The target is a transcriptional regulator from Salinivibrio.

Target sequence: MNNSLNADEMRAELAADAFVAYVRLLSLHSSDKAQAIKEIAGCTGKSEVTVRGWQKRGVQGRDNAVVMCQFAQLRGFYFGIHMLMPTEKVVARYIDIERARLGYAA

Starting antibody Fv, with heavy (HC) and light (LC) chains each numbered sequentially: VH: EVQLVESGGGLVQPGGSLRLSCAASGFTLSKREIHWVRQAPGKGLEWVASINGREDKTSYADSVKGRFTISADTSKNTAYLQMNSLRAEDTAVYYCARTGVASGFFINGMDYWGQGTLVTVSS VL: DIQMTQSPSSLSASVGDRVTITCRASQSIGDDLAWYQQKPGKAPKLLIYSASSLQSGVPSRFSGSRSGTDFTLTISSLQPEDFATYYCQQEYDDSPTVTFGQGTKVEIK

Predicted starting complex, target first:
């Protein structure tokens, strides 16, 4: 059924999931998800529209990811830049993990 | 090798029900946002519903809310559109489509579409 | 609720013409706009994503641009295979709805 371990698709999944996880964690340190989105918009200087779009696409731009990692630290949780913006090495590692989990025989 | 194949269309009377299927191959359906988009004969495209398994979210156009339900079965790599209380204005070709990926990011466009399945609601 | 106003509804043009089609969003959507081509009896084909990025396999005569809430699809030199209907589409994450423009039919003059 799933015979595609495409690096572009894996990177897209990881980046989107990481931003959603970041919002979830930040919402525990704020009143709700809507407030967390406002805080991210505030710290990055981006519009809320742009920030809401990152829930589907992952954070755009390394500068924004750096600011978010710093903001997380100020709010009492850790988020690494390689989590928000997966590197080729990170993506390759997750592809290897997925192959092992599926019992890849190919 | 990416394919989406709709099925389950047909003729149904007003007030009736119909379930459409969207069978996916060449990718893992539950890792993508899947959309149903319909097109009445001679008319434009109208979005109907979406399912995003990554966020455990569904959304619906106002015109179908409360009558249609989008769902997915990960074991069958298939999305569904359950259509209840059908009306004449629901007559259309129904397409399923997926959110695309470019350069390692999900994009705001639908990169692959099925061929469509015709639903006719008529007495 | 975001409305997409697409214009014109139809146009006639000759092979070689420069063709422009516009969509206006009722509020800011950033670059979250896609353009599609549809030929009779076929599913839509993605041309442009993120307002200006060309989808793989799409000829370079197609381009997209944004000015504020106004979006433009341009065909720099119309070809016989470009006679089709074109749609813009947005997806707004805060109100997770998808909206298409009403379409623009490009016909041979």
């Amino acid at each position: 059924m799933n015979n595609s371990l495409n690096a572009d698709e894996m990177r897209a999944e990881l980046a989107a999931d990481a931003f959603v996880a970041y919002v979830r964690l930040l919402s525990l340190h704020s009143s709700d998800k809507a407030q967390a989105i406002k805080e991210i918009a505030g710290c990055t200087g981006k519009s809320e529209v742009t920030v809401r779009g990152w829930q589907k696409r992952g954070v755009q731009g390394r500068d924004n990811a750096v600011v978010m990692c710093q903001f997380a630290q100020l709010r009492g949780f850790y988020f690494g830049i390689h989590m928000l913006m997966p590197t080729e090495k990170v993506v390759a590692r997750y592809i290897d993990i997925e192959r092992a989990r599926l019992g890849y025989a190919a | 090798e990416v394919q989406l194949v709709e099925s389950g269309g047909g003729l149904v009377q007003p007030g009736g029900s119909l379930r459409l299927s969207c069978a996916a191959s060449g990718f893992t359906l539950s890792k993508r946002e899947i959309h149903w988009v319909r097109q009445a004969p001679g008319k434009g495209l109208e979005w109907v519903a979406s399912i995003n398994g990554r966020e455990d979210k569904t959304s619906y156009a106002d015109s179908v809310k409360g009558r249609f339900t989008i769902s997915a079965d990960t074991s069958k790599n298939t999305a569904y559109l359950q259509m209840n209380s059908l009306r004449a204005e629901d007559t259309a070709v129904y397409y399923c489509a997926r959110t695309g990926v470019a350069s390692g990011f999900f994009i705001n466009g639908m990169d692959y579409w099925g061929q469509g399945t015709l639903v006719t609601v008529s007495s | 609720d975001i409305q997409m106003t697409q214009s014109p509804s139809s146009l006639s043009a000759s092979v070689g013409d420069r063709v422009t089609i516009t969509c206006r969003a009722s509020q800011s959507i950033g670059d979250d706009l896609a353009w599609y081509q549809q030929k009779p009896g076929k599913a839509p084909k993605l041309l442009i994503y993120s307002a200006s990025s060309l989808q793989s396999g799409v000829p370079s005569r197609f381009s997209g641009s944004r000015s504020g809430t106004d979006f433009t699809l341009t065909i720099s030199s119309l070809q016989p295979e470009d006679f089709a209907t074109y749609y813009c589409q947005q997806e707004y994450d805060d109100s997770p709805t998808v909206t298409f423009g009403q379409g623009t039919k490009v016909e041979i003059k």

All structures and binding effects here are computed predictions, not laboratory measurements.

## Variant 1

The mutations are HC R32->T, HC S103->H, LC S28->T and LC D94->E. In the parent, here the starting design, HC R32 and LC D94 form salt bridges with target E9 and R52, respectively. HC S103 grazes target D8, and LC S28 has no stable contact.

The variant is expected to fall far short of the parent in binding. It yields no reliable pose. Losing the positive charge facing E9 is a plausible cause, though no mutation is isolated.

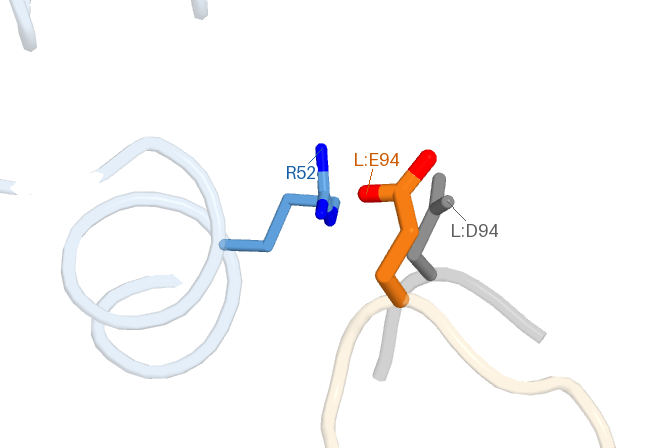
LC D94->E near target R52, overlaid on the parent's pose, with the old side chain gray, the new one orange and target residues blue. The close-ups each come from a single predicted structure, whose polar contacts are dashed; a bond that most other predictions lack is treated as absent in the text.

## Variant 2

This variant combines HC F105->Y, HC F106->L, LC D32->K and LC D94->P. HC F105 rests on target Q60, and HC F106 on A12, E13, A16, K56 and R57. The two aspartates pair with target R57 and R52, respectively.

These mutations should weaken binding. The pose is uncertain, but removing both acids and placing a lysine near R57 probably suits this basic patch poorly.

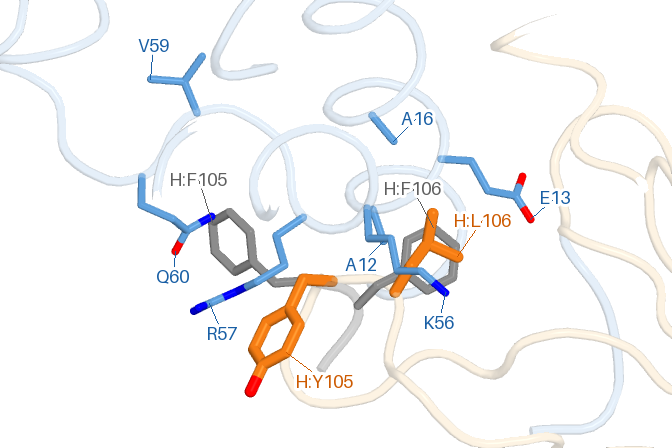
HC F106->L and F105->Y with target A12, E13, A16, K56, R57 and Q60.

## Variant 3

HC R32->D replaces a partner of target E9, and HC I107->D replaces a residue that only brushes target R57.

The binder is predicted to stick much worse than the parent. No dependable pose emerges. Reversing the charge beside E9 could turn attraction into repulsion, and the second aspartate may also contribute.

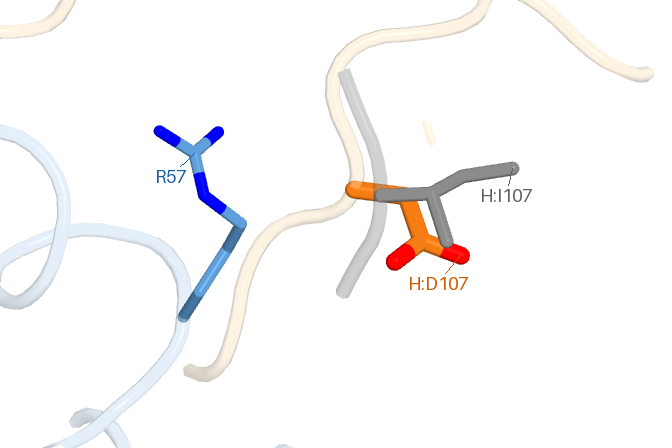
HC I107->D near target R57, overlaid on the parent's pose.

## Variant 4

LC G30->R adds a side chain where there is no stable contact. LC E91->D shortens an acid that lies against target K56 and pairs with it.

With both in place, predicted binding rises, and this variant becomes the parent. LC R30 reaches target V49 and hydrogen-bonds to T50, while LC D91 keeps the K56 salt bridge. The added reach may explain the gain, but neither mutation is tested alone. Elsewhere, HC R54 gains target V20, HC F106 leaves R57, HC K31 loses its E13 salt bridge, and HC D111 sits near the like-charged E9.

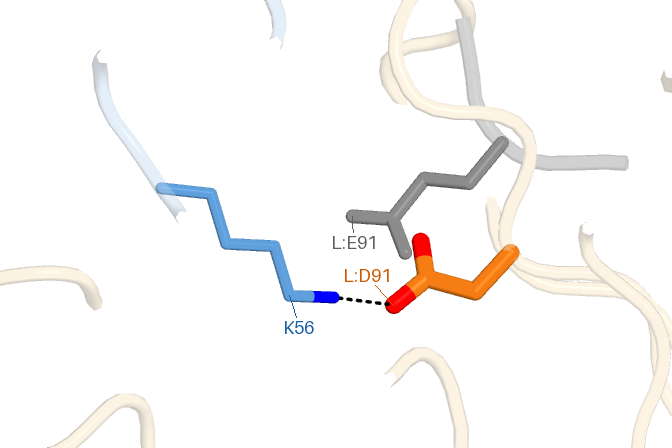
LC E91->D with target K56.

## Variant 5

LC D94->L replaces an acid that touches target V49 and forms a salt bridge with R52.

The variant is expected to bind less well than the parent. Leucine keeps the V49 contact, but the salt bridge disappears, as does the hydrogen bond from LC R30 to target T50. Hydrophobic contact apparently cannot make up for these polar interactions.

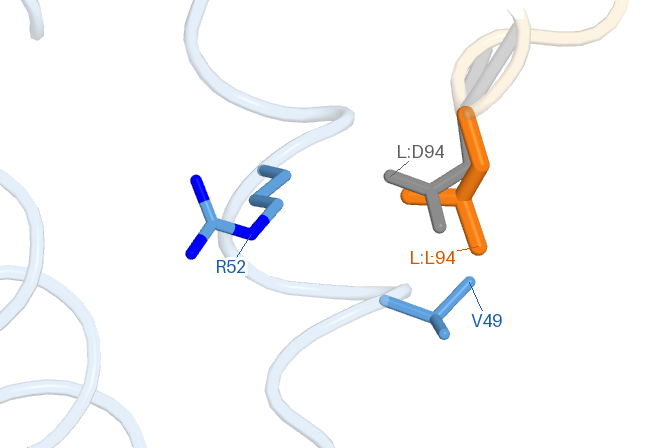
LC D94->L with target V49 and R52.

## Variant 6

HC R98->Y changes a CDR-H3 arginine that pairs with target E9.

This mutation should make binding much weaker. The complex cannot be modelled with confidence. Since tyrosine is uncharged and nothing else changes, the E9 salt bridge is likely an anchor.

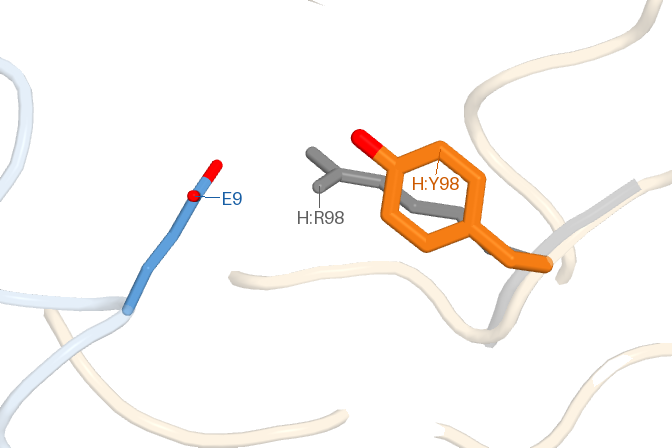
HC R98->Y near target E9, overlaid on the parent's pose.

## Variant 7

The mutations are HC R32->S, R54->K, F106->I and I107->V. HC R32 pairs with target E9, while HC R54 pairs with D17 and lies across A16 and V20. HC F106 contacts target A12, E13, A16 and K56, and HC I107 skims K56.

The binder is predicted to hold the target far less well than the parent. No reliable pose is found. Another loss of HC R32 is suggestive, but reshaping the other side chains could matter too.

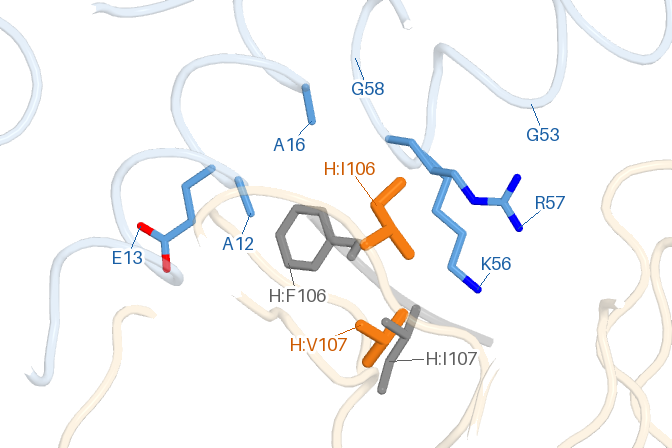
HC F106->I and I107->V near target A12, E13, A16 and K56, overlaid on the parent's pose.

## Variant 8

LC Y92->W enlarges a ring resting on target V49. LC D93->E lengthens an acid that touches target G53 and pairs with R57.

With these mutations, predicted binding falls. The V49 and G53 contacts persist, but the R57 salt bridge is gone. Glutamate may place its charge poorly, or the larger ring may shift the loop.

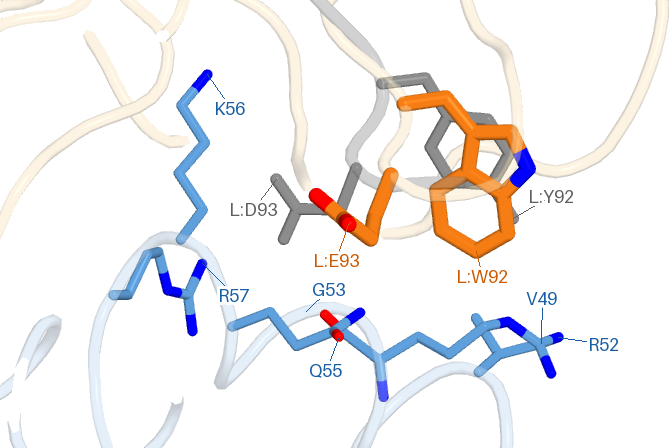
LC D93->E and Y92->W with target V49, G53 and R57.

## Variant 9

This variant carries HC R32->H, HC V101->Q, HC G104->R and LC D32->Y. HC R32 and LC D32 pair with target E9 and R57, respectively. HC V101 sits against target D8, E9 and A12, and HC G104 makes a backbone-to-backbone hydrogen bond with A12.

The variant is expected to bind far more weakly than the parent. Its pose is unresolved. Both salt bridges are probably lost, and arginine may crowd a spot where glycine lets the backbones meet.

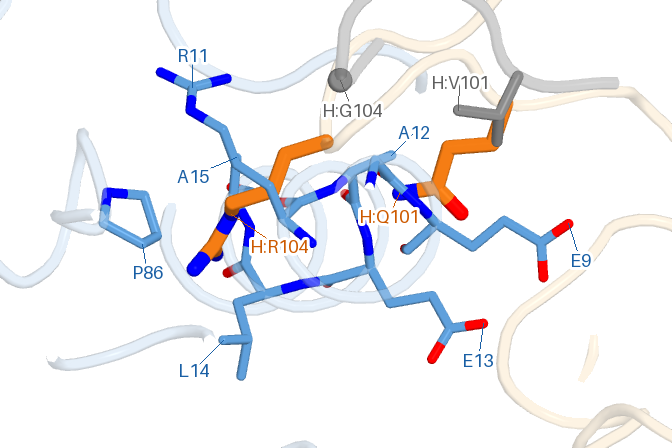
HC G104->R and V101->Q near target D8, E9 and A12, overlaid on the parent's pose.

## Variant 10

HC K31->Y replaces a lysine that lies along target E13 and now pairs with D17.

This mutation should weaken binding greatly. No trustworthy pose results. The acidic surface here probably favors a flexible, positive side chain over a neutral ring.

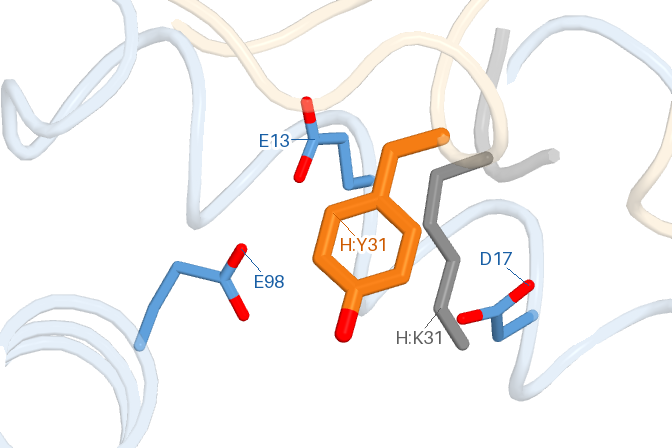
HC K31->Y with target E13, D17 and E98.

## Variant 11

HC R98->T removes a partner of target E9. HC S103->Y changes a residue that has a backbone hydrogen bond with target D8.

The binder is predicted to stick far worse than the parent. The pose is again uncertain. Losing the arginine could be enough, as variant 6 suggests, so little can be inferred about HC Y103.

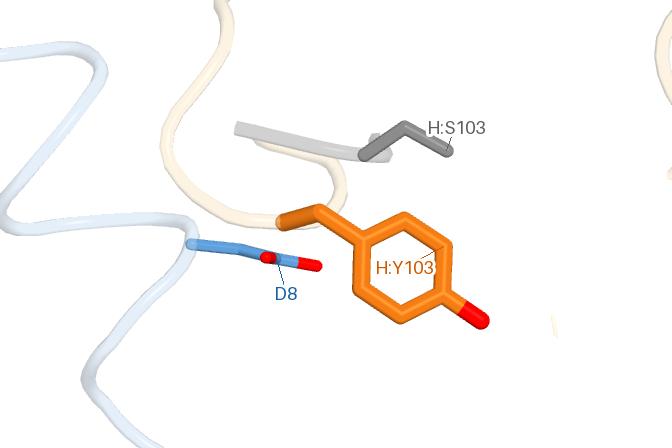
HC S103->Y near target D8, overlaid on the parent's pose.

## Variant 12

The mutations are HC R98->F, HC G104->H, HC F105->Y and LC Y92->F. In that order, the original residues pair with target E9, bond to the A12 backbone, rest on R11 and Q60, and touch V49.

With these in place, predicted binding drops sharply. There is no credible pose. Another neutral residue at HC 98 is a likely cause, although the other mutations may add to it.

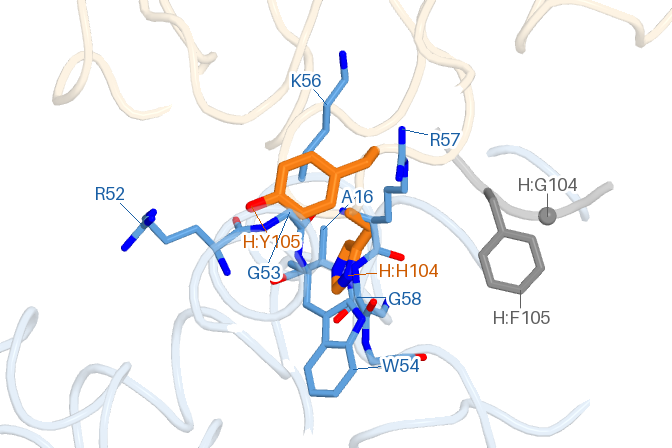
HC F105->Y and G104->H near target A15, A16, K56 and R57, overlaid on the parent's pose.

## Variant 13

HC R98->K swaps the arginine paired with target E9 for another positive residue.

The variant is expected to fall short of the parent, though by less than with neutral replacements. Lysine keeps the salt bridge. HC V2 gains target E9 and HC F106 regains R57, but HC K31 no longer lies along E13 and HC E33 loses its K56 salt bridge. Charge seems to do part of the job, with arginine's reach and shape perhaps seating the binder better.

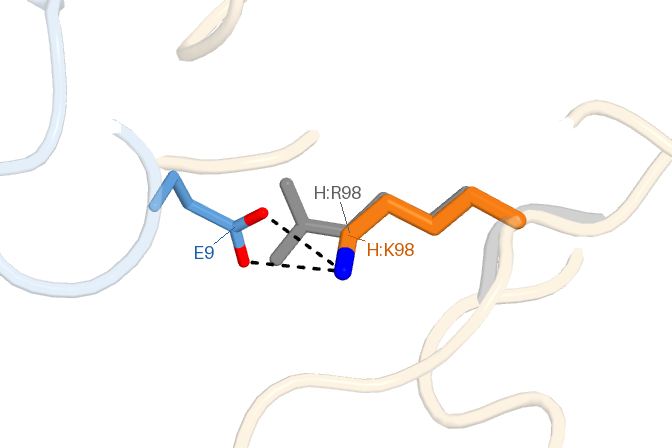
HC R98->K with target E9, the parent overlaid on the variant's pose.

## Variant 14

HC R54->Q replaces the residue that pairs with target D17 and covers A16 and V20. HC V101->L enlarges the one against target D8, E9 and A12.

These mutations should make binding far weaker. Without a reliable pose, the lost charge and possible crowding by leucine are both candidate explanations.

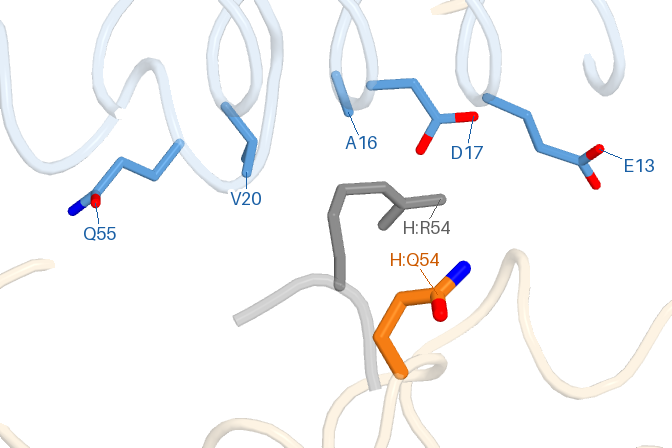
HC R54->Q near target A16, D17 and V20, overlaid on the parent's pose.

## Variant 15

This variant combines HC A102->G, HC S103->E, HC F106->L and LC D31->N. HC A102 and LC D31 have no stable contacts. HC S103 has a backbone hydrogen bond with target D8, and HC F106 contacts A12, E13, A16 and K56.

The binder is predicted to stick better than the parent and replaces it. HC L106 retains target A12, E13 and K56, while the other new residues make no lasting contact. HC V101 leaves D8, and HC G104 loses its A12 hydrogen bond. The contacts do not explain the gain. HC F106->L also appears in variant 2, so leucine seems tolerated without being demonstrably beneficial.

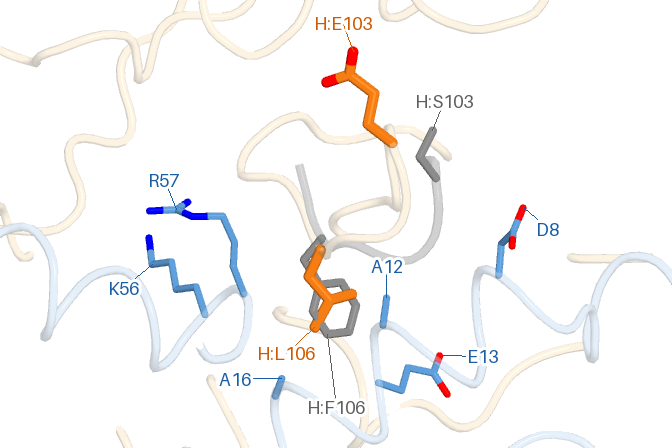
HC F106->L and S103->E with target D8, A12, E13, A16 and K56.

## Variant 16

HC G53->N adds a side chain in CDR-H2, at a position with no stable target contact.

With it in place, predicted binding rises, and the mutation is kept. The asparagine makes no lasting contact either. Its effect may be indirect, perhaps shaping the loop that carries HC R54.

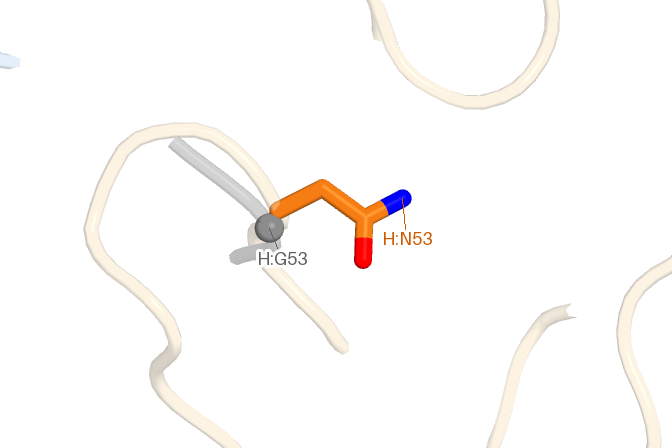
HC G53->N, with no target residue close enough to be drawn.

## What the predictions favor

The best design is variant 16, which also carries the mutations of variants 4 and 15. It is predicted to bind far better than the starting design, and its modelled interface is moderately confident.

Final sequence: VH: EVQLVESGGGLVQPGGSLRLSCAASGFTLSKREIHWVRQAPGKGLEWVASINNREDKTSYADSVKGRFTISADTSKNTAYLQMNSLRAEDTAVYYCARTGVGEGFLINGMDYWGQGTLVTVSS VL: DIQMTQSPSSLSASVGDRVTITCRASQSIRNDLAWYQQKPGKAPKLLIYSASSLQSGVPSRFSGSRSGTDFTLTISSLQPEDFATYYCQQDYDDSPTVTFGQGTKVEIK

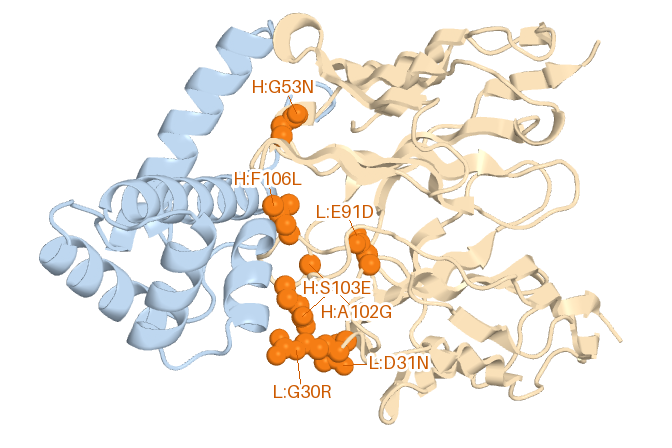
The final complex, with the target pale blue, the binder pale orange and side chains that differ from the start as orange spheres.

The predictions favor matching two oppositely charged patches. Target E9, E13 and D17 call for positive side chains, supplied by HC K31, R32, R54 and R98. The evidence is clearest for HC K31 and R98, which are mutated alone, and even lysine is a step down at HC 98. HC R32 and R54 change only alongside other residues.

Target R52, K56 and R57 call for acids, supplied by aspartates at LC 91, 93 and 94. Nearby, LC R30 touches target V49 and hydrogen-bonds to S47 and T50. Hydrophobic contact comes from HC V101 and L106 around target A12, and from HC F105 on Q60.

The predictions argue against neutralizing or reversing the paired charges, or trading them for hydrophobic bulk. Lengthening the aspartates at LC 93 and 94 or enlarging HC V101 and G104 also looks risky, although those mutations occur only in combinations.